# Minibinder swaps against ribosomal protein bS6

The target was small ribosomal subunit protein bS6 from Chloroflexota.

Target sequence: MDQIRKYELVMAITPMSNEDEINSVLEKIESYINKNGGELTERDNWGIKRLSYPIQKSNEGNYVRTLFSLQASAVKELEVMLNLTEEVLLHMVSKV

Starting binder: QSALEEALEILEEIIEEDNDEDRRLRAKEIKKEIKSYGKDLKVKVFNGTGKIDDGTKVEGTYLVIFNDKNEPFFLVFIAKERQ

Predicted complex (target, then binder):
Amino acid sequence: MDQIRKYELVMAITPMSNEDEINSVLEKIESYINKNGGELTERDNWGIKRLSYPIQKSNEGNYVRTLFSLQASAVKELEVMLNLTEEVLLHMVSKV
Amino acid sequence: QSALEEALEILEEIIEEDNDEDRRLRAKEIKKEIKSYGKDLKVKVFNGTGKIDDGTKVEGTYLVIFNDKNEPFFLVFIAKERQ
């Protein structure tokens, strides 16, 4: 329905997640993007970062940045999927 | 208007107008820390949503702050409140 556009996703994964849990989340995101005609173009692990305001008392998360292309309607469903993923403390998306 | 200026304006609005003392204090600390790194910091601003302690999804602004090596070193979420 929509044109494919470029997006930047930043998400924080709970620091309590082990490597397997983190990789499972990352694989789920990449699989979703590929299945919906998109392409993941970059992924940067930002590591443990401090969150200063007011979502949770913990200021820490393991932050991952993903650059990808995807249809805009599919991005909305990706955000719903991330919202349902317990290990993901927060996510944010910006069009590039 | 640069992303740094936009970030500082958001922080100043919180410092001046927010009813929550803890949020005002943290905004002051963030503003102080941003200024301590000097004028050359890059800031990216995202609009997004996040969950708060009770599981409620709220809208807000994410500020991502980078050093001169283009590495992110500080992240701030500022929830948008409706009155």

All structures and binding effects described here were computed, not measured.

## 1. I30Q and I52V

With I30Q and I52V together, computed binding stayed about level with the starting design. In the binder's second helix, Ile30 had only grazed target Ser52, whereas Gln30 rested against target Tyr53. On the first strand, the smaller Val52 met target Ile55 just as Ile52 had. The pair seemed tolerated but was not kept.

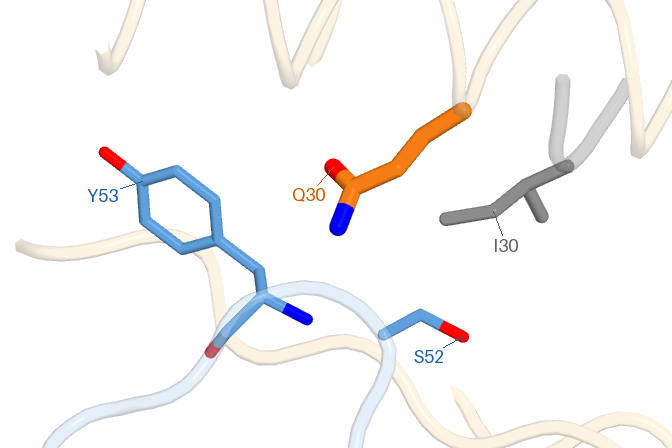
I30Q beside target Ser52 and Tyr53, with the old side chain in gray, the new one in orange and target residues in blue. These views use one predicted model apiece and draw its polar contacts as dashes; the text counts only contacts that most of the models share.

## 2. R24Y

The R24Y design came out roughly even in the prediction. Neither arginine nor tyrosine at this position in the second helix made lasting contact with the target, which probably explains the indifference. Elsewhere, binder Leu75 lost touch with target Tyr63. The starting design remained the best so far.

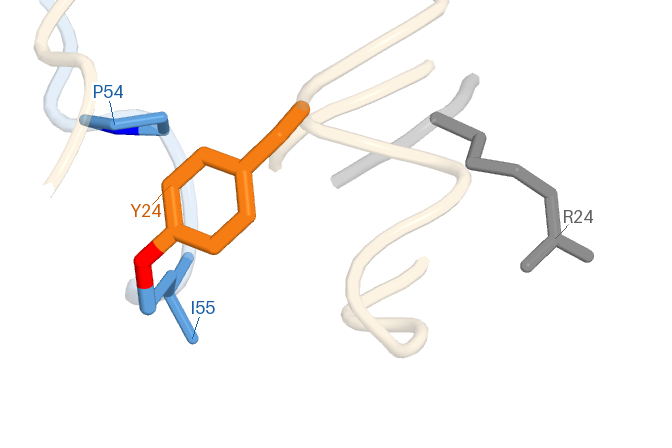
R24Y with target Pro54 and Ile55, the old binder superimposed on the new pose.

## 3. K44E

K44E was predicted to destabilize the complex. Lys44, on the binder's first strand, had formed a salt bridge with target Glu8. The new design could not be placed reliably on the target, so its contacts were uncertain. Replacing an attraction with a negative charge facing Glu8 was a likely cause, and the swap was dropped.

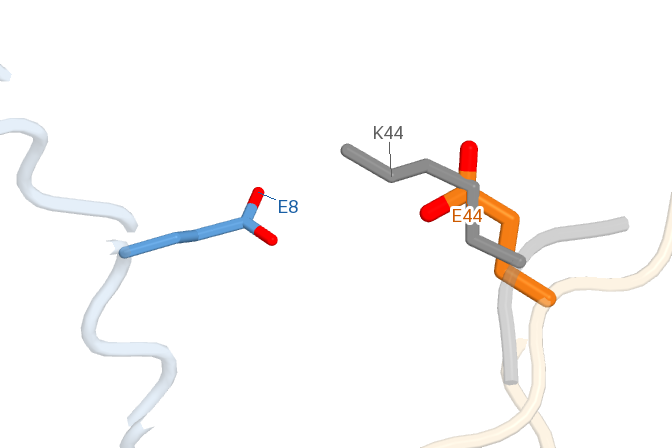
K44E and target Glu8.

## 4. Y62F

Computed binding went up sharply with Y62F. On the binder's second strand, Tyr62 had lain against target Leu90 and Met92; Phe62 kept these partners and added target Tyr63. Removing the hydroxyl probably let the ring settle into this hydrophobic patch without burying a polar group.

Binder Lys51 also gained hydrogen bonds to the backbone of target Leu82 and Thr85. Binder Leu75 left target Met92, and binder Lys44 came near the similarly charged target Arg65. This became the best design so far.

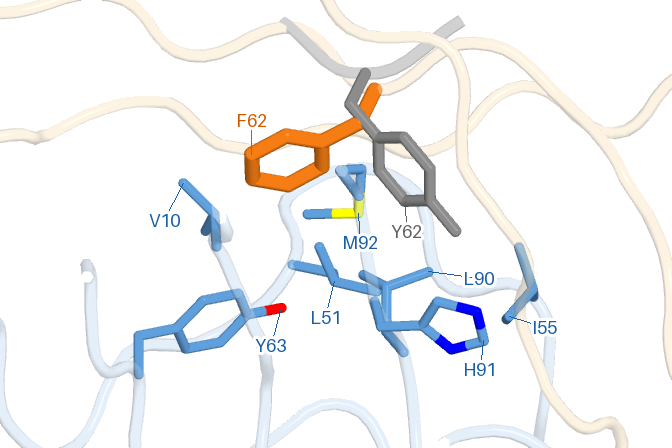
Y62F among target residues including Tyr63, Leu90 and Met92.

## 5. I14V and K57L

The design combining I14V and K57L came out ahead in the prediction. Position 14, in the first helix, had no persistent target contact before or after. On the second strand, Leu57 sat against target Asn83 as Lys57 had, while binder Phe46 lost contact with target Ser94. Leucine may have covered that spot at a lower cost in shed water than charged lysine, but neither swap was tested alone. Both were carried forward.

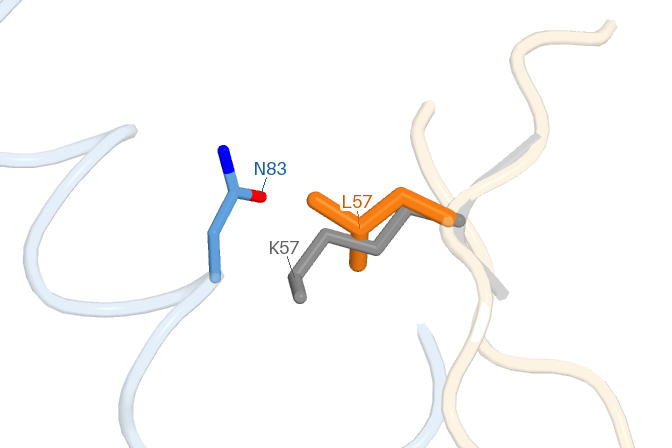
K57L next to target Asn83.

## 6. E29Q

E29Q left computed binding essentially unchanged. Glu29, in the second helix, had only brushed target Tyr53, and Gln29 had no consistent partner. The charge at this peripheral position appeared to matter little, and the swap was not adopted.

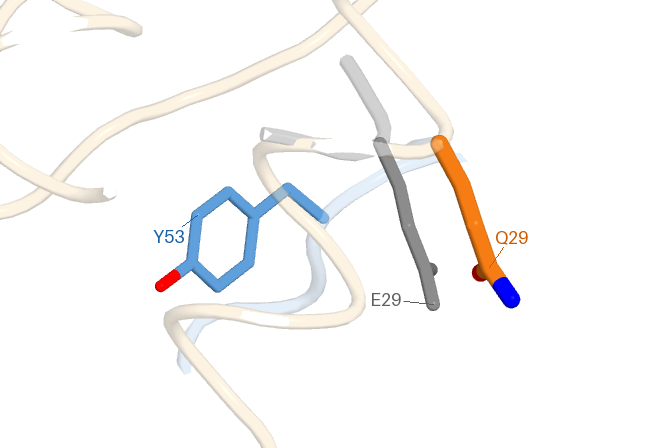
E29Q near target Tyr53.

## 7. F62N

F62N was predicted to destabilize the complex severely. In the best design so far, Phe62 nestled among target Trp46, Tyr63, Leu90 and Met92. Asn62 still touched Met92 and Tyr63, and hydrogen-bonded to the latter, but no longer reached Trp46 or Leu90.

Contacts with target Ser52 also shifted: binder Phe74 lost its packing and binder Leu75 its backbone hydrogen bond, while binder Ile30 and Val76 moved in. A small polar amide was apparently a poor substitute for a nonpolar ring here. Phe62 stayed.

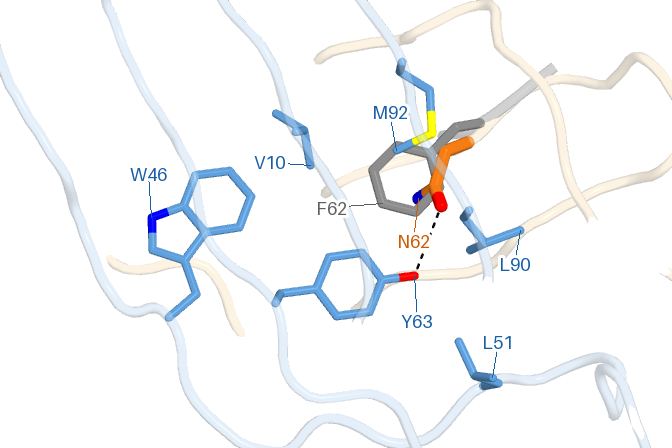
F62N with target residues including Trp46, Tyr63, Leu90 and Met92.

## 8. V76F

With V76F, computed binding went down steeply. Val76, on the binder's third strand, had leaned on target Tyr53, whereas Phe76 lay against target Ser52. Binder Ile30 lost Tyr53 too, and binder Phe74 and Phe62 parted from target Ser52 and Trp46, respectively. Binder Phe77 gained a backbone hydrogen bond to Ser52, but binder Arg26 approached target Arg50, a like charge. The ring was probably too bulky for the original fit against this target loop, and valine was retained.

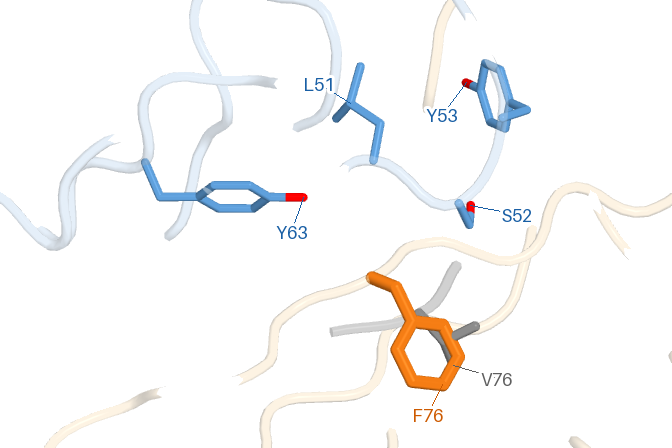
V76F beside target Leu51, Ser52, Tyr53 and Tyr63.

## 9. D53W and F74D

Together, D53W and F74D came out far behind in the prediction. Asp53, in a binder loop, had contacted target Gln56 and Lys57 and hydrogen-bonded to the Lys57 backbone. Trp53 only skimmed those residues and target Pro54. On the third strand, Phe74 had covered target Ser52, while Asp74 scarcely reached target Arg50.

Other contacts went too, including binder Phe62 with target Trp46 and the hydrogen bond from binder Lys51 to target Leu82. Each swap gave up a close contact, so either could have been responsible. Neither was kept.

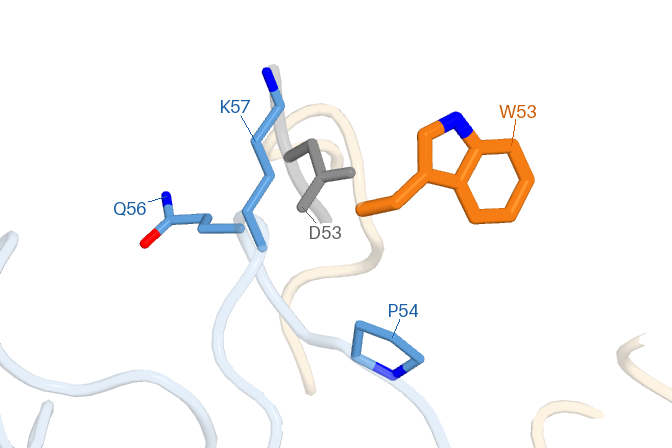
D53W with target Pro54, Gln56 and Lys57.

## 10. I30M

Computed binding went down with I30M. By this stage binder Ile30 rested on target Tyr53. Met30 met target Ser52 instead, and binder Phe62 lost target Trp46. Glutamine had reached Tyr53 in design 1, so the problem may have been where methionine settled more than its length alone. The swap was discarded.

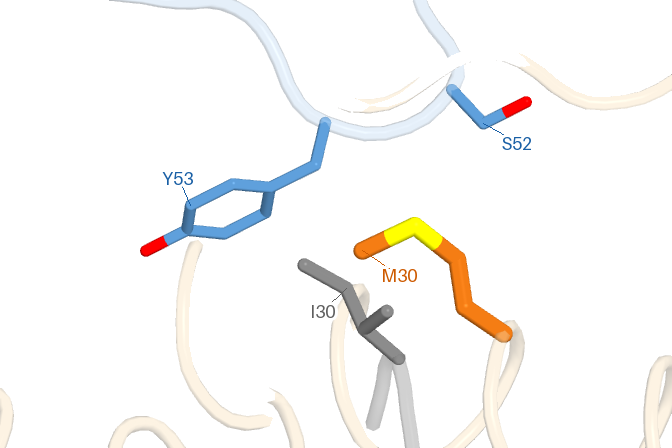
I30M near target Ser52 and Tyr53.

## 11. I30V and N47S

I30V with N47S was predicted to leave the stability of the complex about the same. Val30 preserved the contact with target Tyr53, consistent with that contact mattering more than the exact side chain. On the first strand, Ser47 was as marginal to target Met92 and Val93 as Asn47 had been. Binder Arg23 added a backbone hydrogen bond to Tyr53 without evident benefit, and the best design so far stood.

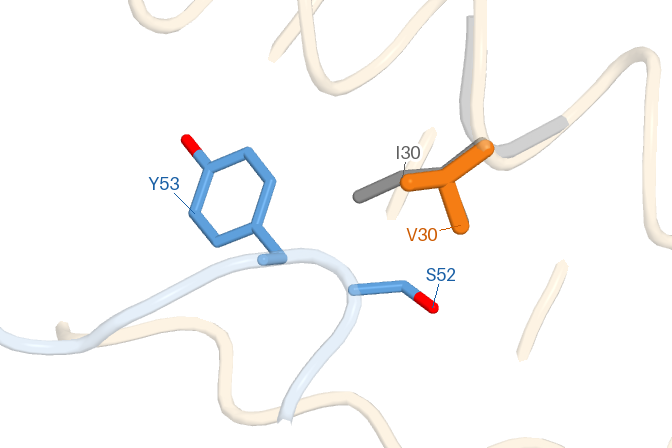
I30V alongside target Ser52 and Tyr53.

## 12. I52V and P72L

The pair I52V and P72L was predicted to destabilize the complex greatly. Binder position 52 only grazed target Ile55 and Gln56 with either side chain. Pro72, in the loop before the third strand, had sat against target Trp46 and made a backbone hydrogen bond to target Lys49. Leu72 merely touched Lys49, and binder Phe62 also lost Trp46.

Because I52V had been tolerated in design 1, suspicion fell on the loss of proline, whose rigid ring may have held the loop in place. P72L was not tested alone, however. Both swaps were dropped.

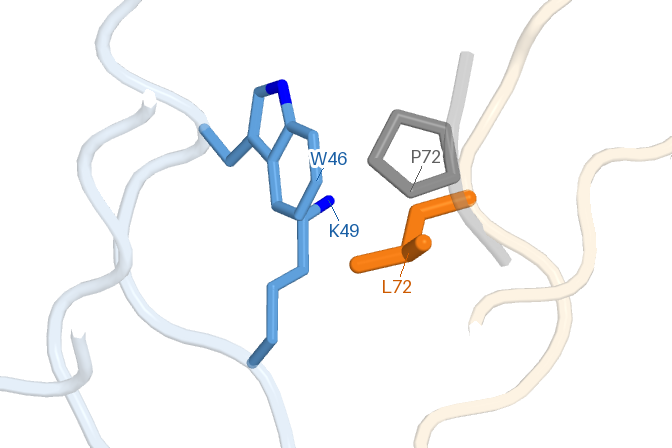
P72L with target Trp46 and Lys49.

## 13. D18S and N47W

Computed binding went up with D18S and N47W. Binder position 18, in a loop, stayed clear of the target, and Trp47 on the first strand made only the same faint contact with target Met92 and Val93 as Asn47. The contacts did not explain the gain or show which swap supplied it. This became the best design so far.

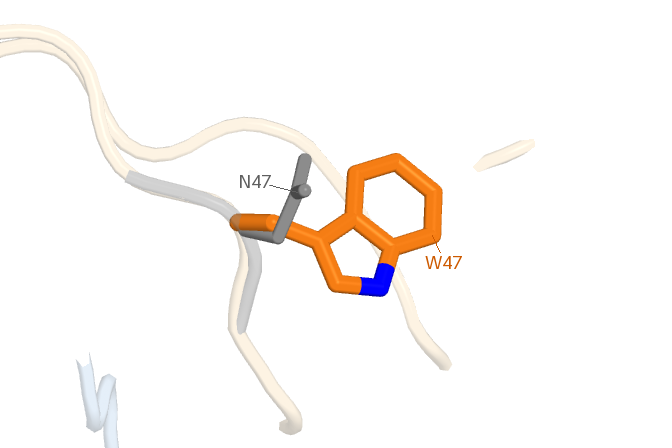
N47W, with no target residue close enough to be drawn.

## 14. I52L and L75S

The design with I52L and L75S came out well behind in the prediction. Binder Leu52, like Ile52, hardly met target Ile55 and Gln56. On the third strand, Leu75 had fitted against target Lys49 and Tyr63 while its backbone paired with that of target Ser52. Ser75 instead hydrogen-bonded to the backbone of target Arg50.

The neighboring binder residues Phe74 and Val76 lost their hold on target Ser52 and Tyr53, suggesting that the strand had shifted. A new salt bridge from binder Glu33 to Arg50 evidently did not compensate, and the pair was set aside.

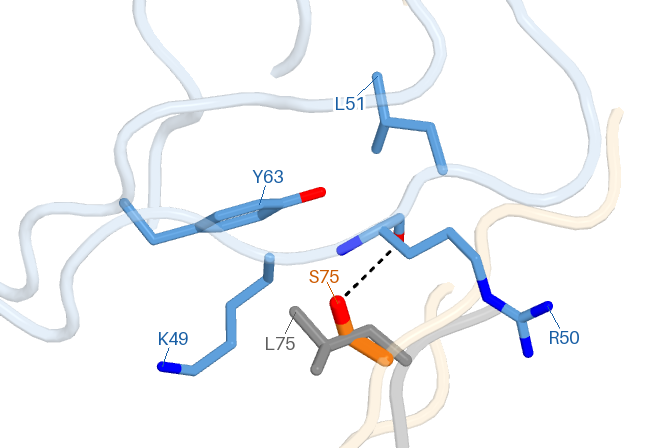
L75S among target Lys49, Arg50, Leu51 and Tyr63.

## 15. G48F and L75N

G48F and L75N sent computed binding down sharply. Gly48, on the binder's first strand, had lain at the edge of target His91 and Met92. With no trustworthy model of the new complex, the causes remained uncertain. Phe48 may have crowded the space glycine left open, or polar Asn75 may have failed to replace leucine against target Lys49 and Tyr63. Neither swap was carried forward.

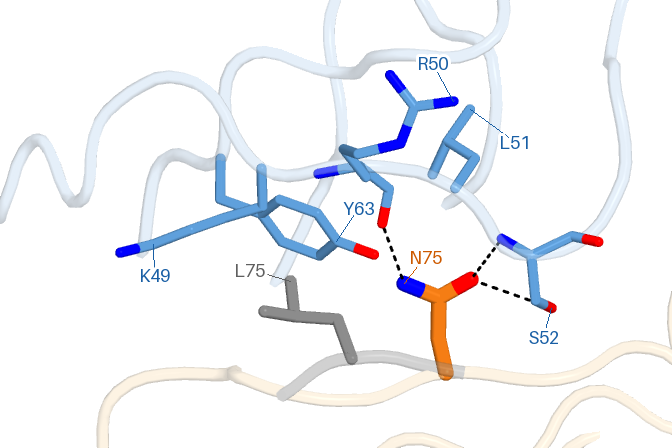
L75N with target Lys49, Arg50, Leu51, Ser52 and Tyr63.

## 16. L75S

On its own, L75S was predicted to destabilize the complex strongly. Binder Ser75 hydrogen-bonded to target Tyr63 and the backbone of target Arg50, but leucine's packing and the backbone pairing with target Ser52 were gone. Binder Arg26 and Ile30 both left target Tyr53, although the salt bridge from binder Glu33 to Arg50 reappeared.

This swap alone was therefore enough for a large predicted loss like that of design 14. The leucine side chain probably held the strand in position for backbone pairing, and it was retained.

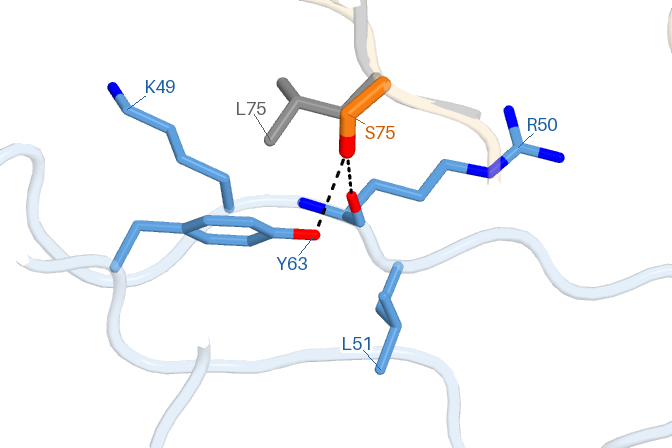
L75S beside target Lys49, Arg50, Leu51 and Tyr63.

## What the predictions favored

Design 13 was the best overall, carrying I14V, D18S, N47W, K57L and Y62F. It came out far ahead of the starting binder in the prediction, with a confidently modeled interface.

Final binder: QSALEEALEILEEVIEESNDEDRRLRAKEIKKEIKSYGKDLKVKVFWGTGKIDDGTLVEGTFLVIFNDKNEPFFLVFIAKERQ

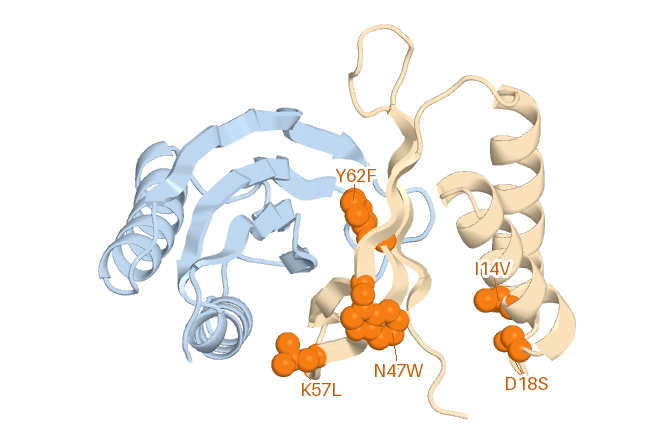
The whole final complex, with the target in pale blue, the binder in pale orange and side chains that differ from the start as orange spheres.

The predictions favored nonpolar side chains at the heart of the interface. At binder position 62, against target Trp46, Tyr63, Leu90 and Met92, phenylalanine did much better than tyrosine or asparagine. Position 75 needed leucine's hydrophobic bulk against target Lys49 and Tyr63. Target Tyr53 was best met by compact Val76 and a side chain at position 30 that stayed on its ring, such as isoleucine or valine. Binder Phe46, Val64, Phe66 and Phe77 added further packing but were never varied.

Around this core, the models favored a positive charge at binder position 44 opposite target Glu8. Binder Thr49 and Lys51, also never varied, paired with the backbone of target His91 and Leu89. Binder Asp53, Pro72 and Phe74 looked worth preserving, though each was changed only alongside another swap.

The changes to avoid, according to the predictions, were small polar residues at 62 or 75, a bulky ring at 76, methionine at 30 and a negative charge at 44. New hydrogen bonds and salt bridges did not make up for lost hydrophobic packing.